A tyrosine stands between a valine and an alanine on a β-strand of the target, the ligand-binding domain of an AsnC/Lrp transcription regulator from a Candidatus Bathyarchaeota archaeon. This strand and nearby helices form the site for a nanobody. All structures and changes in binding described here are computed predictions, unconfirmed by measurement.

Target sequence: MRAYILVDIQPGRESDILTHLATVEGIVYADVVHGAFDLVVVLEGDPETIDKTIMRIRRLPYVKKTESMLSFHPTSWEELSYELSSGTMAKSRVERT

Starting nanobody: QVQLVESGGGLVQAGGSLKVSCAASGRTFIAYSFAWFRQAPGKEREFVSGINFSGSTYYADSVKGRFTISRDNTKNTVSLQMDSLKPEDTAVYYCAAALFRKYDIDDPKKYSYWGQGTQVTVSS

Co-folded model of the target and the binder:
């Protein structure tokens, strides 16, 4: 199971959040973004671990809000692109999300 | 964001040893995964070694047993100890960083921050 967590952080506290996130289970990568949110955190694990980790992130100091998007049975865009390209021109491994 | 500065490159004889270091700026060092890549003239950039934010280490087959990667979370440095150097190890060595990168440590496209590189030259 994979989860995408959008995190809104108190201005000036971004480094503190990253330090706290280093102690959180299940993170497989993160990215600093611009817009309504400051950070995208990607989790992998079983549903119970992901739920616990989401709740822990929400409770971290200086986290203003979070939005969670869950993927329960992700079909790899890479797998789909491979199947489509096996009988046609080679295409880049596109539109992975 | 993080800024990376490599140091410790130079000229060394084959069979010798050299240590390159990467100094990372900022308070969030512990959240980053790091890798060393190298590029010789006329060749593609290739993975050398990586250390993720959890401390797991990774090595290209061509350097296993000869190179050792380490990180010092107190000094905010990543180091690559290079032993039994060969002329084929001659390249510019780049330090790279990505936030919380657990997997795909050998993929240069997964790294957001890069140093300017340090030259390592191994003479016969």

Numbering is sequential along each chain and follows no antibody scheme. At the outset, the binder's CDR1 rests on the helix bearing target Ser15 and Leu18, while CDR3 runs along target Val28, Tyr29 and Ala30. This design serves as the current lead until a variant displaces it.

Binding after F53Y in CDR2 and Y103D in CDR3 is predicted to deteriorate sharply. In the current lead, Phe53 grazes target Ile27 and Tyr103 lies against target Val28. The variant has no reliable placement on the target. Aspartate puts a charge where a ring covered a hydrophobic residue, a plausible cost, although the paired mutations cannot be judged separately.

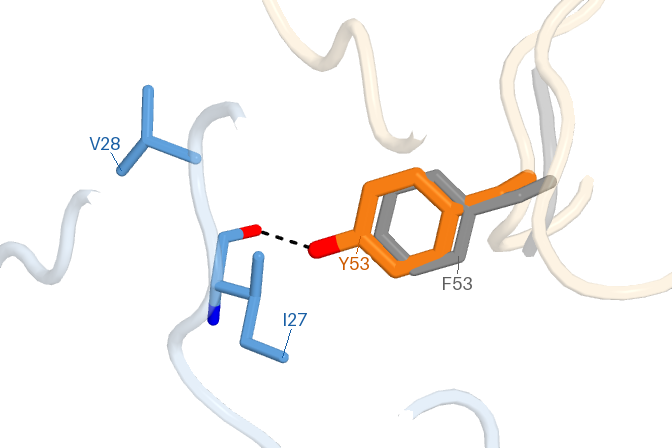
F53Y beside target Ile27 and Val28, with the old side chain in gray, the new one in orange and target residues in blue. In every panel, a dashed line is a polar contact in that particular model; some don't hold up in repeat predictions, and the text doesn't count them.

If you make L99F and K102M in CDR3, predicted binding falls steeply. Leu99 normally touches target Leu18 and Ala30, and Lys102 touches target Val28. Their backbones also hydrogen-bond to Ala30 and Val28, respectively. The variant yields no dependable model, perhaps because a rigid phenyl ring fits poorly so close to paired backbones.

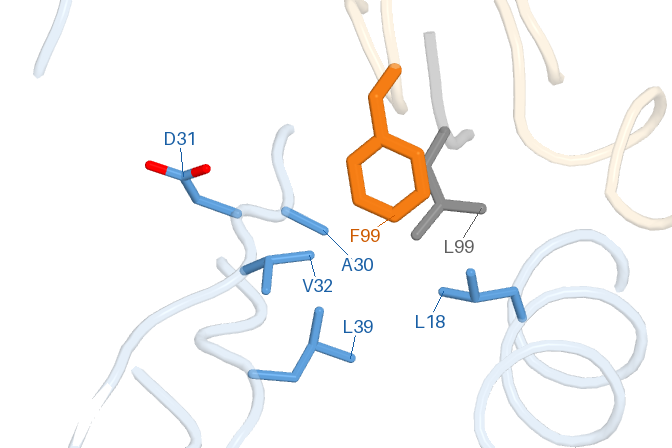
L99F with target Leu18, Ala30 and Val32.

Once F53W and D104Q are adopted, the binder is expected to hold the target more tightly. Where Phe53 only brushed target Ile27, the larger indole rests on target Ala22 and may cover more nonpolar surface. Position 104 in CDR3 has no lasting contact before or after, and binder Phe100 loses touch with target Leu18. Tryptophan offers the more visible explanation, but both mutations pass into the current lead.

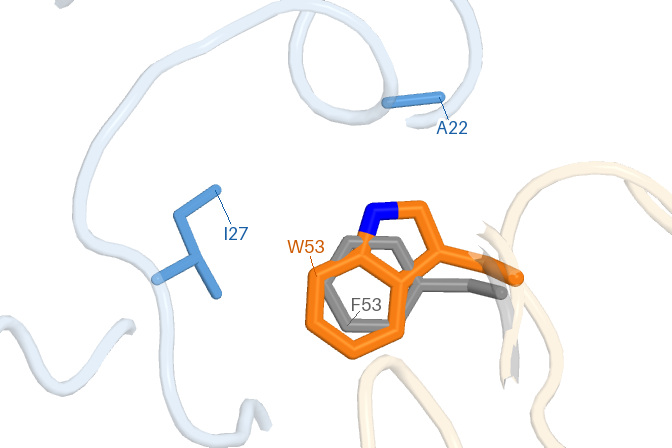
F53W with target Ala22 and Ile27.

Edited by R101Y and D106N in CDR3, the binder is predicted to bind more strongly, and this variant becomes the current lead. The binder shifts: position 101 leaves target Tyr29, while the previously free position 106 meets target Met89. Binder Tyr103 gains target Trp77 and Glu78, and Lys102 hydrogen-bonds to the backbone of target Ile27. These gains may outweigh the loss of backbone bonds from Leu99 and Phe100 to the target strand.

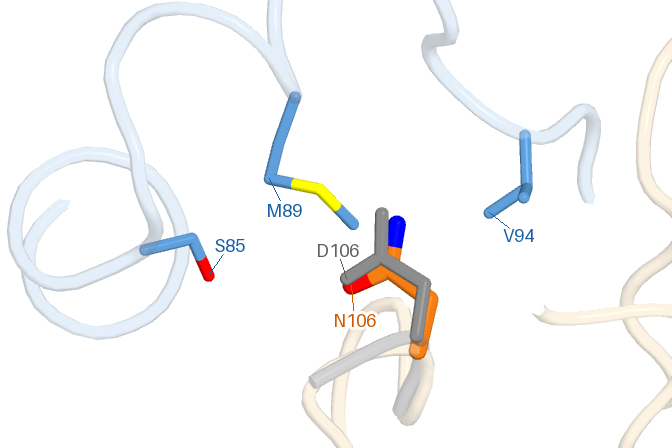
D106N with target Ser85, Met89 and Val94, the earlier binder superposed on the variant's pose.

Modelled binding after S56L and Y59D in CDR2 deteriorates. In the current lead, Ser56 hydrogen-bonds to target Arg96, while Tyr59 pairs backbones with target Glu95 and leans on target Thr97. The binder moves, and neither replacement keeps a steady contact with this C-terminal tail. Leucine lacks serine's hydroxyl, and aspartate may be repelled by Glu95.

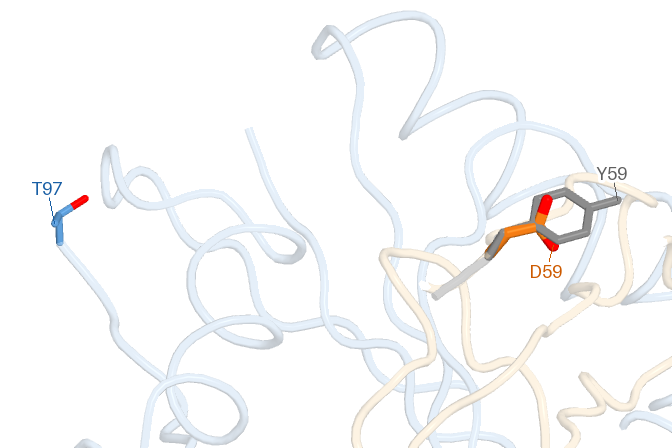
Y59D beside target Thr97.

If you make T28I in CDR1 and L99I in CDR3, computed binding drops greatly. Thr28 had rested on target Ser15 and Leu18, and Leu99 on the same leucine, but no convincing complex now forms. Isoleucine is as hydrophobic as leucine yet branches closer to the backbone, so shape may matter at position 99.

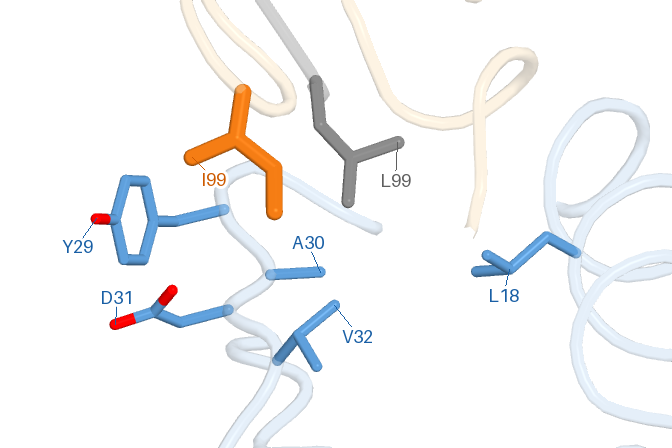
L99I with target Leu18, Tyr29 and Ala30.

Once T28V, Y58N, Y103L and N106R are introduced, the binder is predicted to bind far more loosely. They alter Thr28 on the target helix, Tyr58 against target Val94 and Arg96, Tyr103 against target Val28, Trp77 and Glu78, and Asn106 against target Met89. Two broad aromatic surfaces disappear, but with so many mutations and no trustworthy model, the cause remains open.

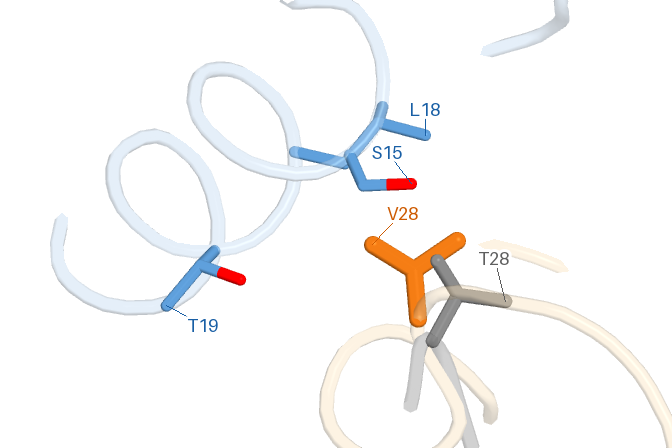
T28V with target Ser15, Leu18 and Thr19.

With Y59H and L99R, the binder is expected to bind much less strongly. Histidine shrinks the ring that lay on target Thr97, and arginine brings a charge to the spot beside target Leu18. The variant cannot be placed with confidence. Confining a charge against a hydrocarbon side chain is generally costly and could contribute here.

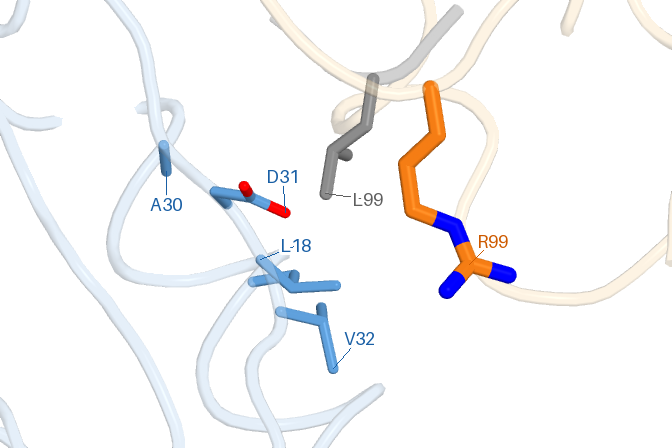
L99R with target Leu18, Ala30 and Asp31.

Binding after W53F and T57L in CDR2 is predicted to deteriorate markedly. Trp53 covers target Ala22 and Ile27 in the current lead, whereas phenylalanine only skims Ile27. Thr57 hydrogen-bonds to target Thr97, including backbone to backbone, and leucine keeps no steady contact. Either loss could account for the result.

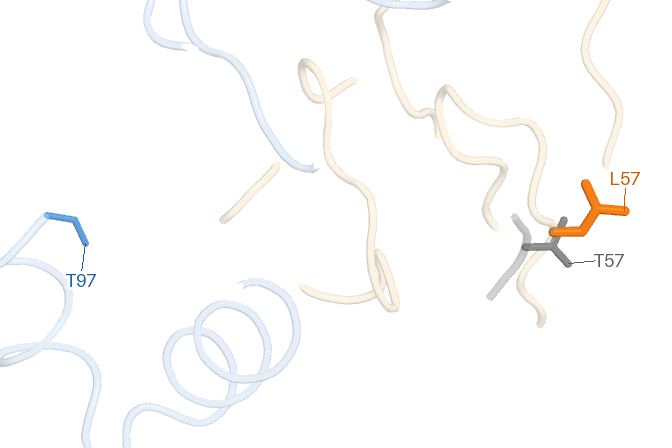
T57L beside target Thr97.

If you make Y103G and N106E, predicted binding goes down a long way, and no credible complex emerges. Glycine removes the ring that spanned target Val28, Trp77 and Glu78 and probably loosens CDR3. Glutamate adds a negative charge where neutral Asn106 met target Met89.

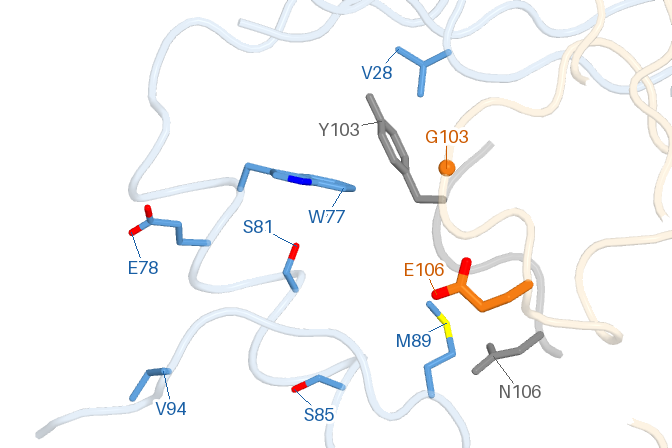
Y103G and N106E with target Val28, Trp77, Glu78 and Met89.

Once I30Y, Y59T, F100W and Y103W are combined, the modelled binder holds the target far more loosely. Ile30 of CDR1 had touched target Thr19 and Ala22, while Phe100 nestled among target Leu21, Ala22, Ile27, Tyr29 and Ala30. Enlarging these and Tyr103 may crowd the interface, and threonine also removes the ring beside target Thr97. The variant's position is too uncertain to test these ideas.

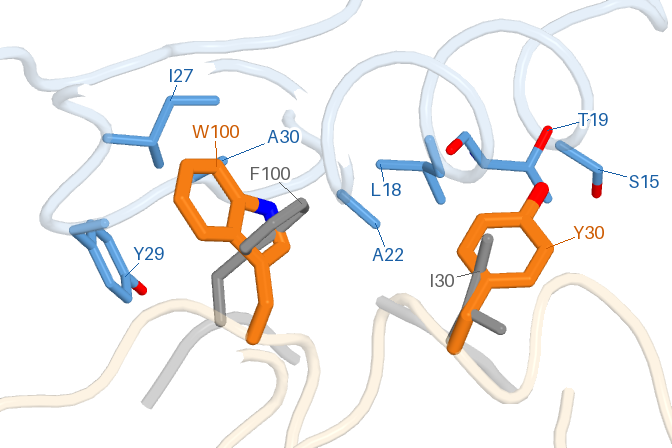
F100W and I30Y with target Thr19, Ala22, Ile27 and Tyr29, the variant superposed on the earlier design's pose.

Edited by W53F and N106D, which restore two starting residues, the binder is predicted to bind much less strongly. Position 53 gives up target Ala22 and position 106 releases target Met89. As the binder shifts, Ile30 loses target Thr19 and Tyr103 loses target Trp77. Leu99 and Phe100 regain their backbone bonds to the target strand, so that pairing alone seems insufficient.

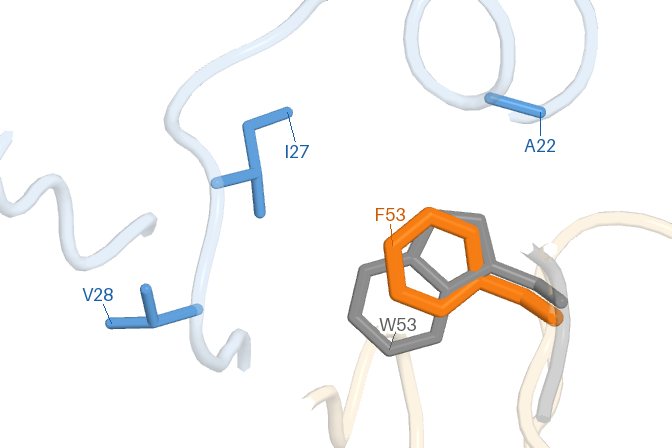
W53F with target Ala22, Ile27 and Val28.

Computed binding after A31W in CDR1 and K102A in CDR3 deteriorates severely, leaving no reliable arrangement of the two proteins. Ala31 sat directly against target Leu18, where an indole may find little room. Lys102 lay on target Val28 and bonded to the backbone of target Ile27, and alanine has little of its reach.

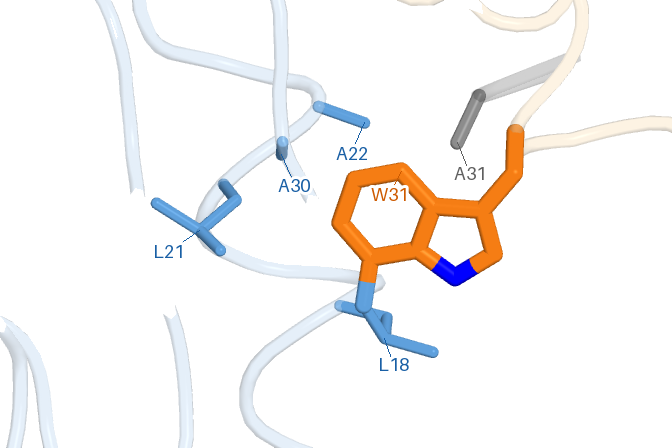
A31W with target Leu18, Leu21 and Ala22.

If you make R27Y, Y58F, Y103E and D107N, expected binding falls sharply. Arg27 of CDR1 formed a salt bridge with target Asp16, Tyr58 lay on the target's tail, and Asp107 of CDR3 grazed target Ser85. No dependable model shows their replacements at work. One suspect is Glu103, which trades a ring for a negative charge near target Glu78.

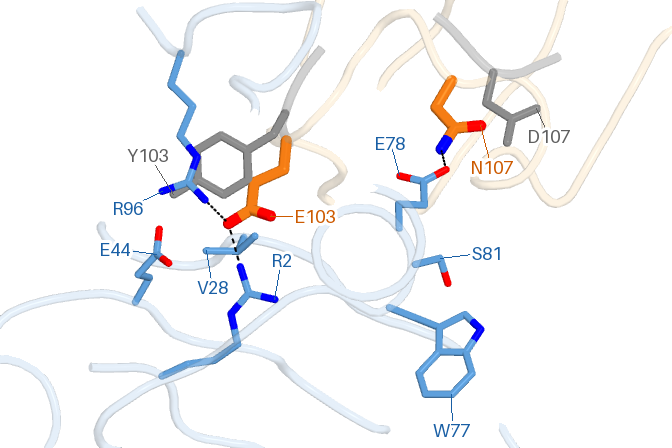
Y103E and D107N with target Val28, Trp77, Glu78 and Ser81.

Once R27A and I105L are adopted, the binder is predicted to bind more tightly, and both enter the current lead. Alanine gives up the salt bridge to target Asp16, which therefore appears dispensable, and position 105 in CDR3 stays clear of the target. These local contacts do not explain the gain. Elsewhere, Thr28 hydrogen-bonds to target Ser15, Trp53 to the backbone of target Ala22, and Leu99 again to target Ala30, while Lys102 loses its bond to target Ile27 and Tyr103 leaves target Trp77.

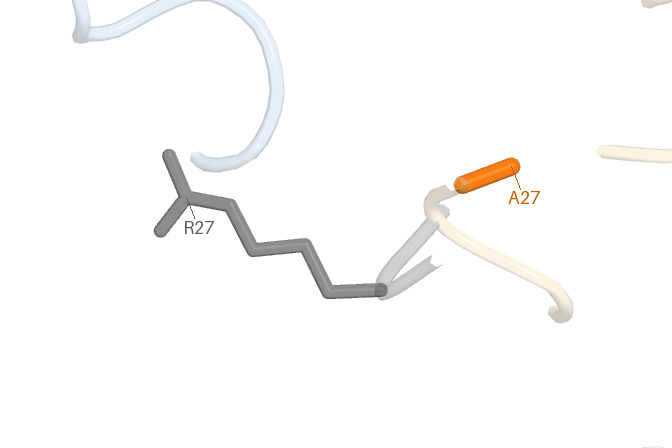
R27A, with the earlier binder superposed on the variant's pose and no target residue near enough to draw.

With T28P, D107N, K109E and K110L, the binder is expected to bind more strongly, making this variant the current lead. Pro28 trades the hydrogen bond to target Ser15 for close packing, keeps target Leu18, and may stiffen CDR1. In CDR3, positions 107 and 109 release target Ser85. Asn107 instead bonds to the backbone of target Ser81 and touches target Glu83, a neighbor that should suit an amide better than an acid. Leu110 retains the backbone bond and packing with target Tyr29 and exchanges target Trp77 for Ser81. The credit belongs to the set.

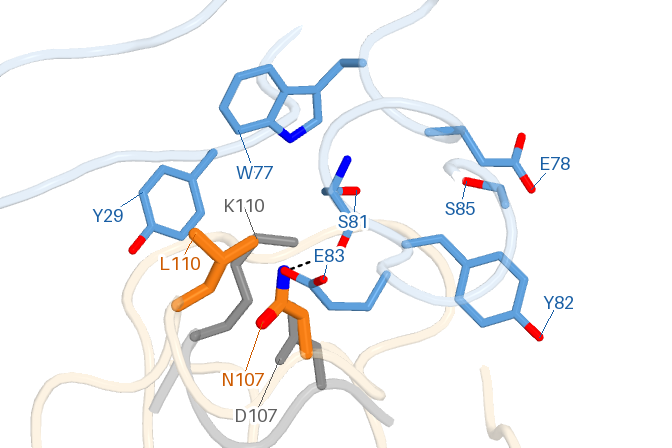
K110L and D107N with target Tyr29, Trp77, Ser81 and Glu83.

Binding after L99P and F100L is predicted to deteriorate greatly. The backbone bonds to target Ala30 and Tyr29 survive, but Pro99 no longer packs against target Leu18 or Ala30, and Leu100 loses the side-chain contact with target Tyr29. The binder shifts, pulling Ile30 off target Ala22. The strand pairing apparently needs well-fitted side chains around it.

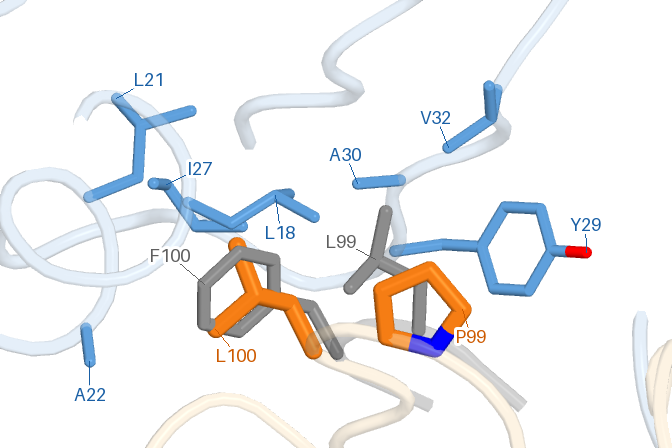
F100L and L99P with target Leu18, Leu21, Tyr29 and Ala30.

The best design overall carries R27A, T28P, F53W, R101Y, D104Q, I105L, D106N, D107N, K109E and K110L. It has a confidently modelled interface and is predicted to bind far better than the starting nanobody.

Its sequence is: QVQLVESGGGLVQAGGSLKVSCAASGAPFIAYSFAWFRQAPGKEREFVSGINWSGSTYYADSVKGRFTISRDNTKNTVSLQMDSLKPEDTAVYYCAAALFYKYQLNNPELYSYWGQGTQVTVSS

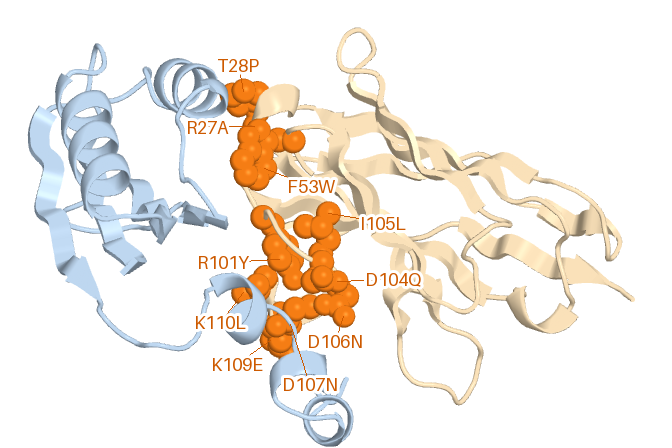
The final complex, with the target in pale blue, the binder in pale orange and side chains that differ from the start as orange spheres.

For this target, the predictions favor a CDR3 that pairs its backbone with the strand from Val28 to Ala30 and covers the adjacent hydrophobic surface. On the binder, that means leucine at 99, phenylalanine at 100, lysine at 102 and tyrosine at 103. Every variant altering one of them fares much worse in the models, though always alongside other mutations. Against the target helix from Ser15 to Ala22, the preferred residues are compact Pro28, Ile30 and Ala31, with a large Trp53 at Ala22.

Toward target Glu78, Ser81, Tyr82 and Glu83, the predictions favor neutral hydrogen-bonding residues. In the final model, binder Tyr101 and Asn107 bond to the Ser81 backbone, Gln104 bonds to Glu78, and Asn106 rests on Tyr82, while nonpolar Leu110 lies on target Tyr29. They argue against extra bulk at binder positions 30, 31, 99 and 100, against charge at 99, 103 and 106, and against giving up hydrophobic fit even where the backbone hydrogen bonds remain.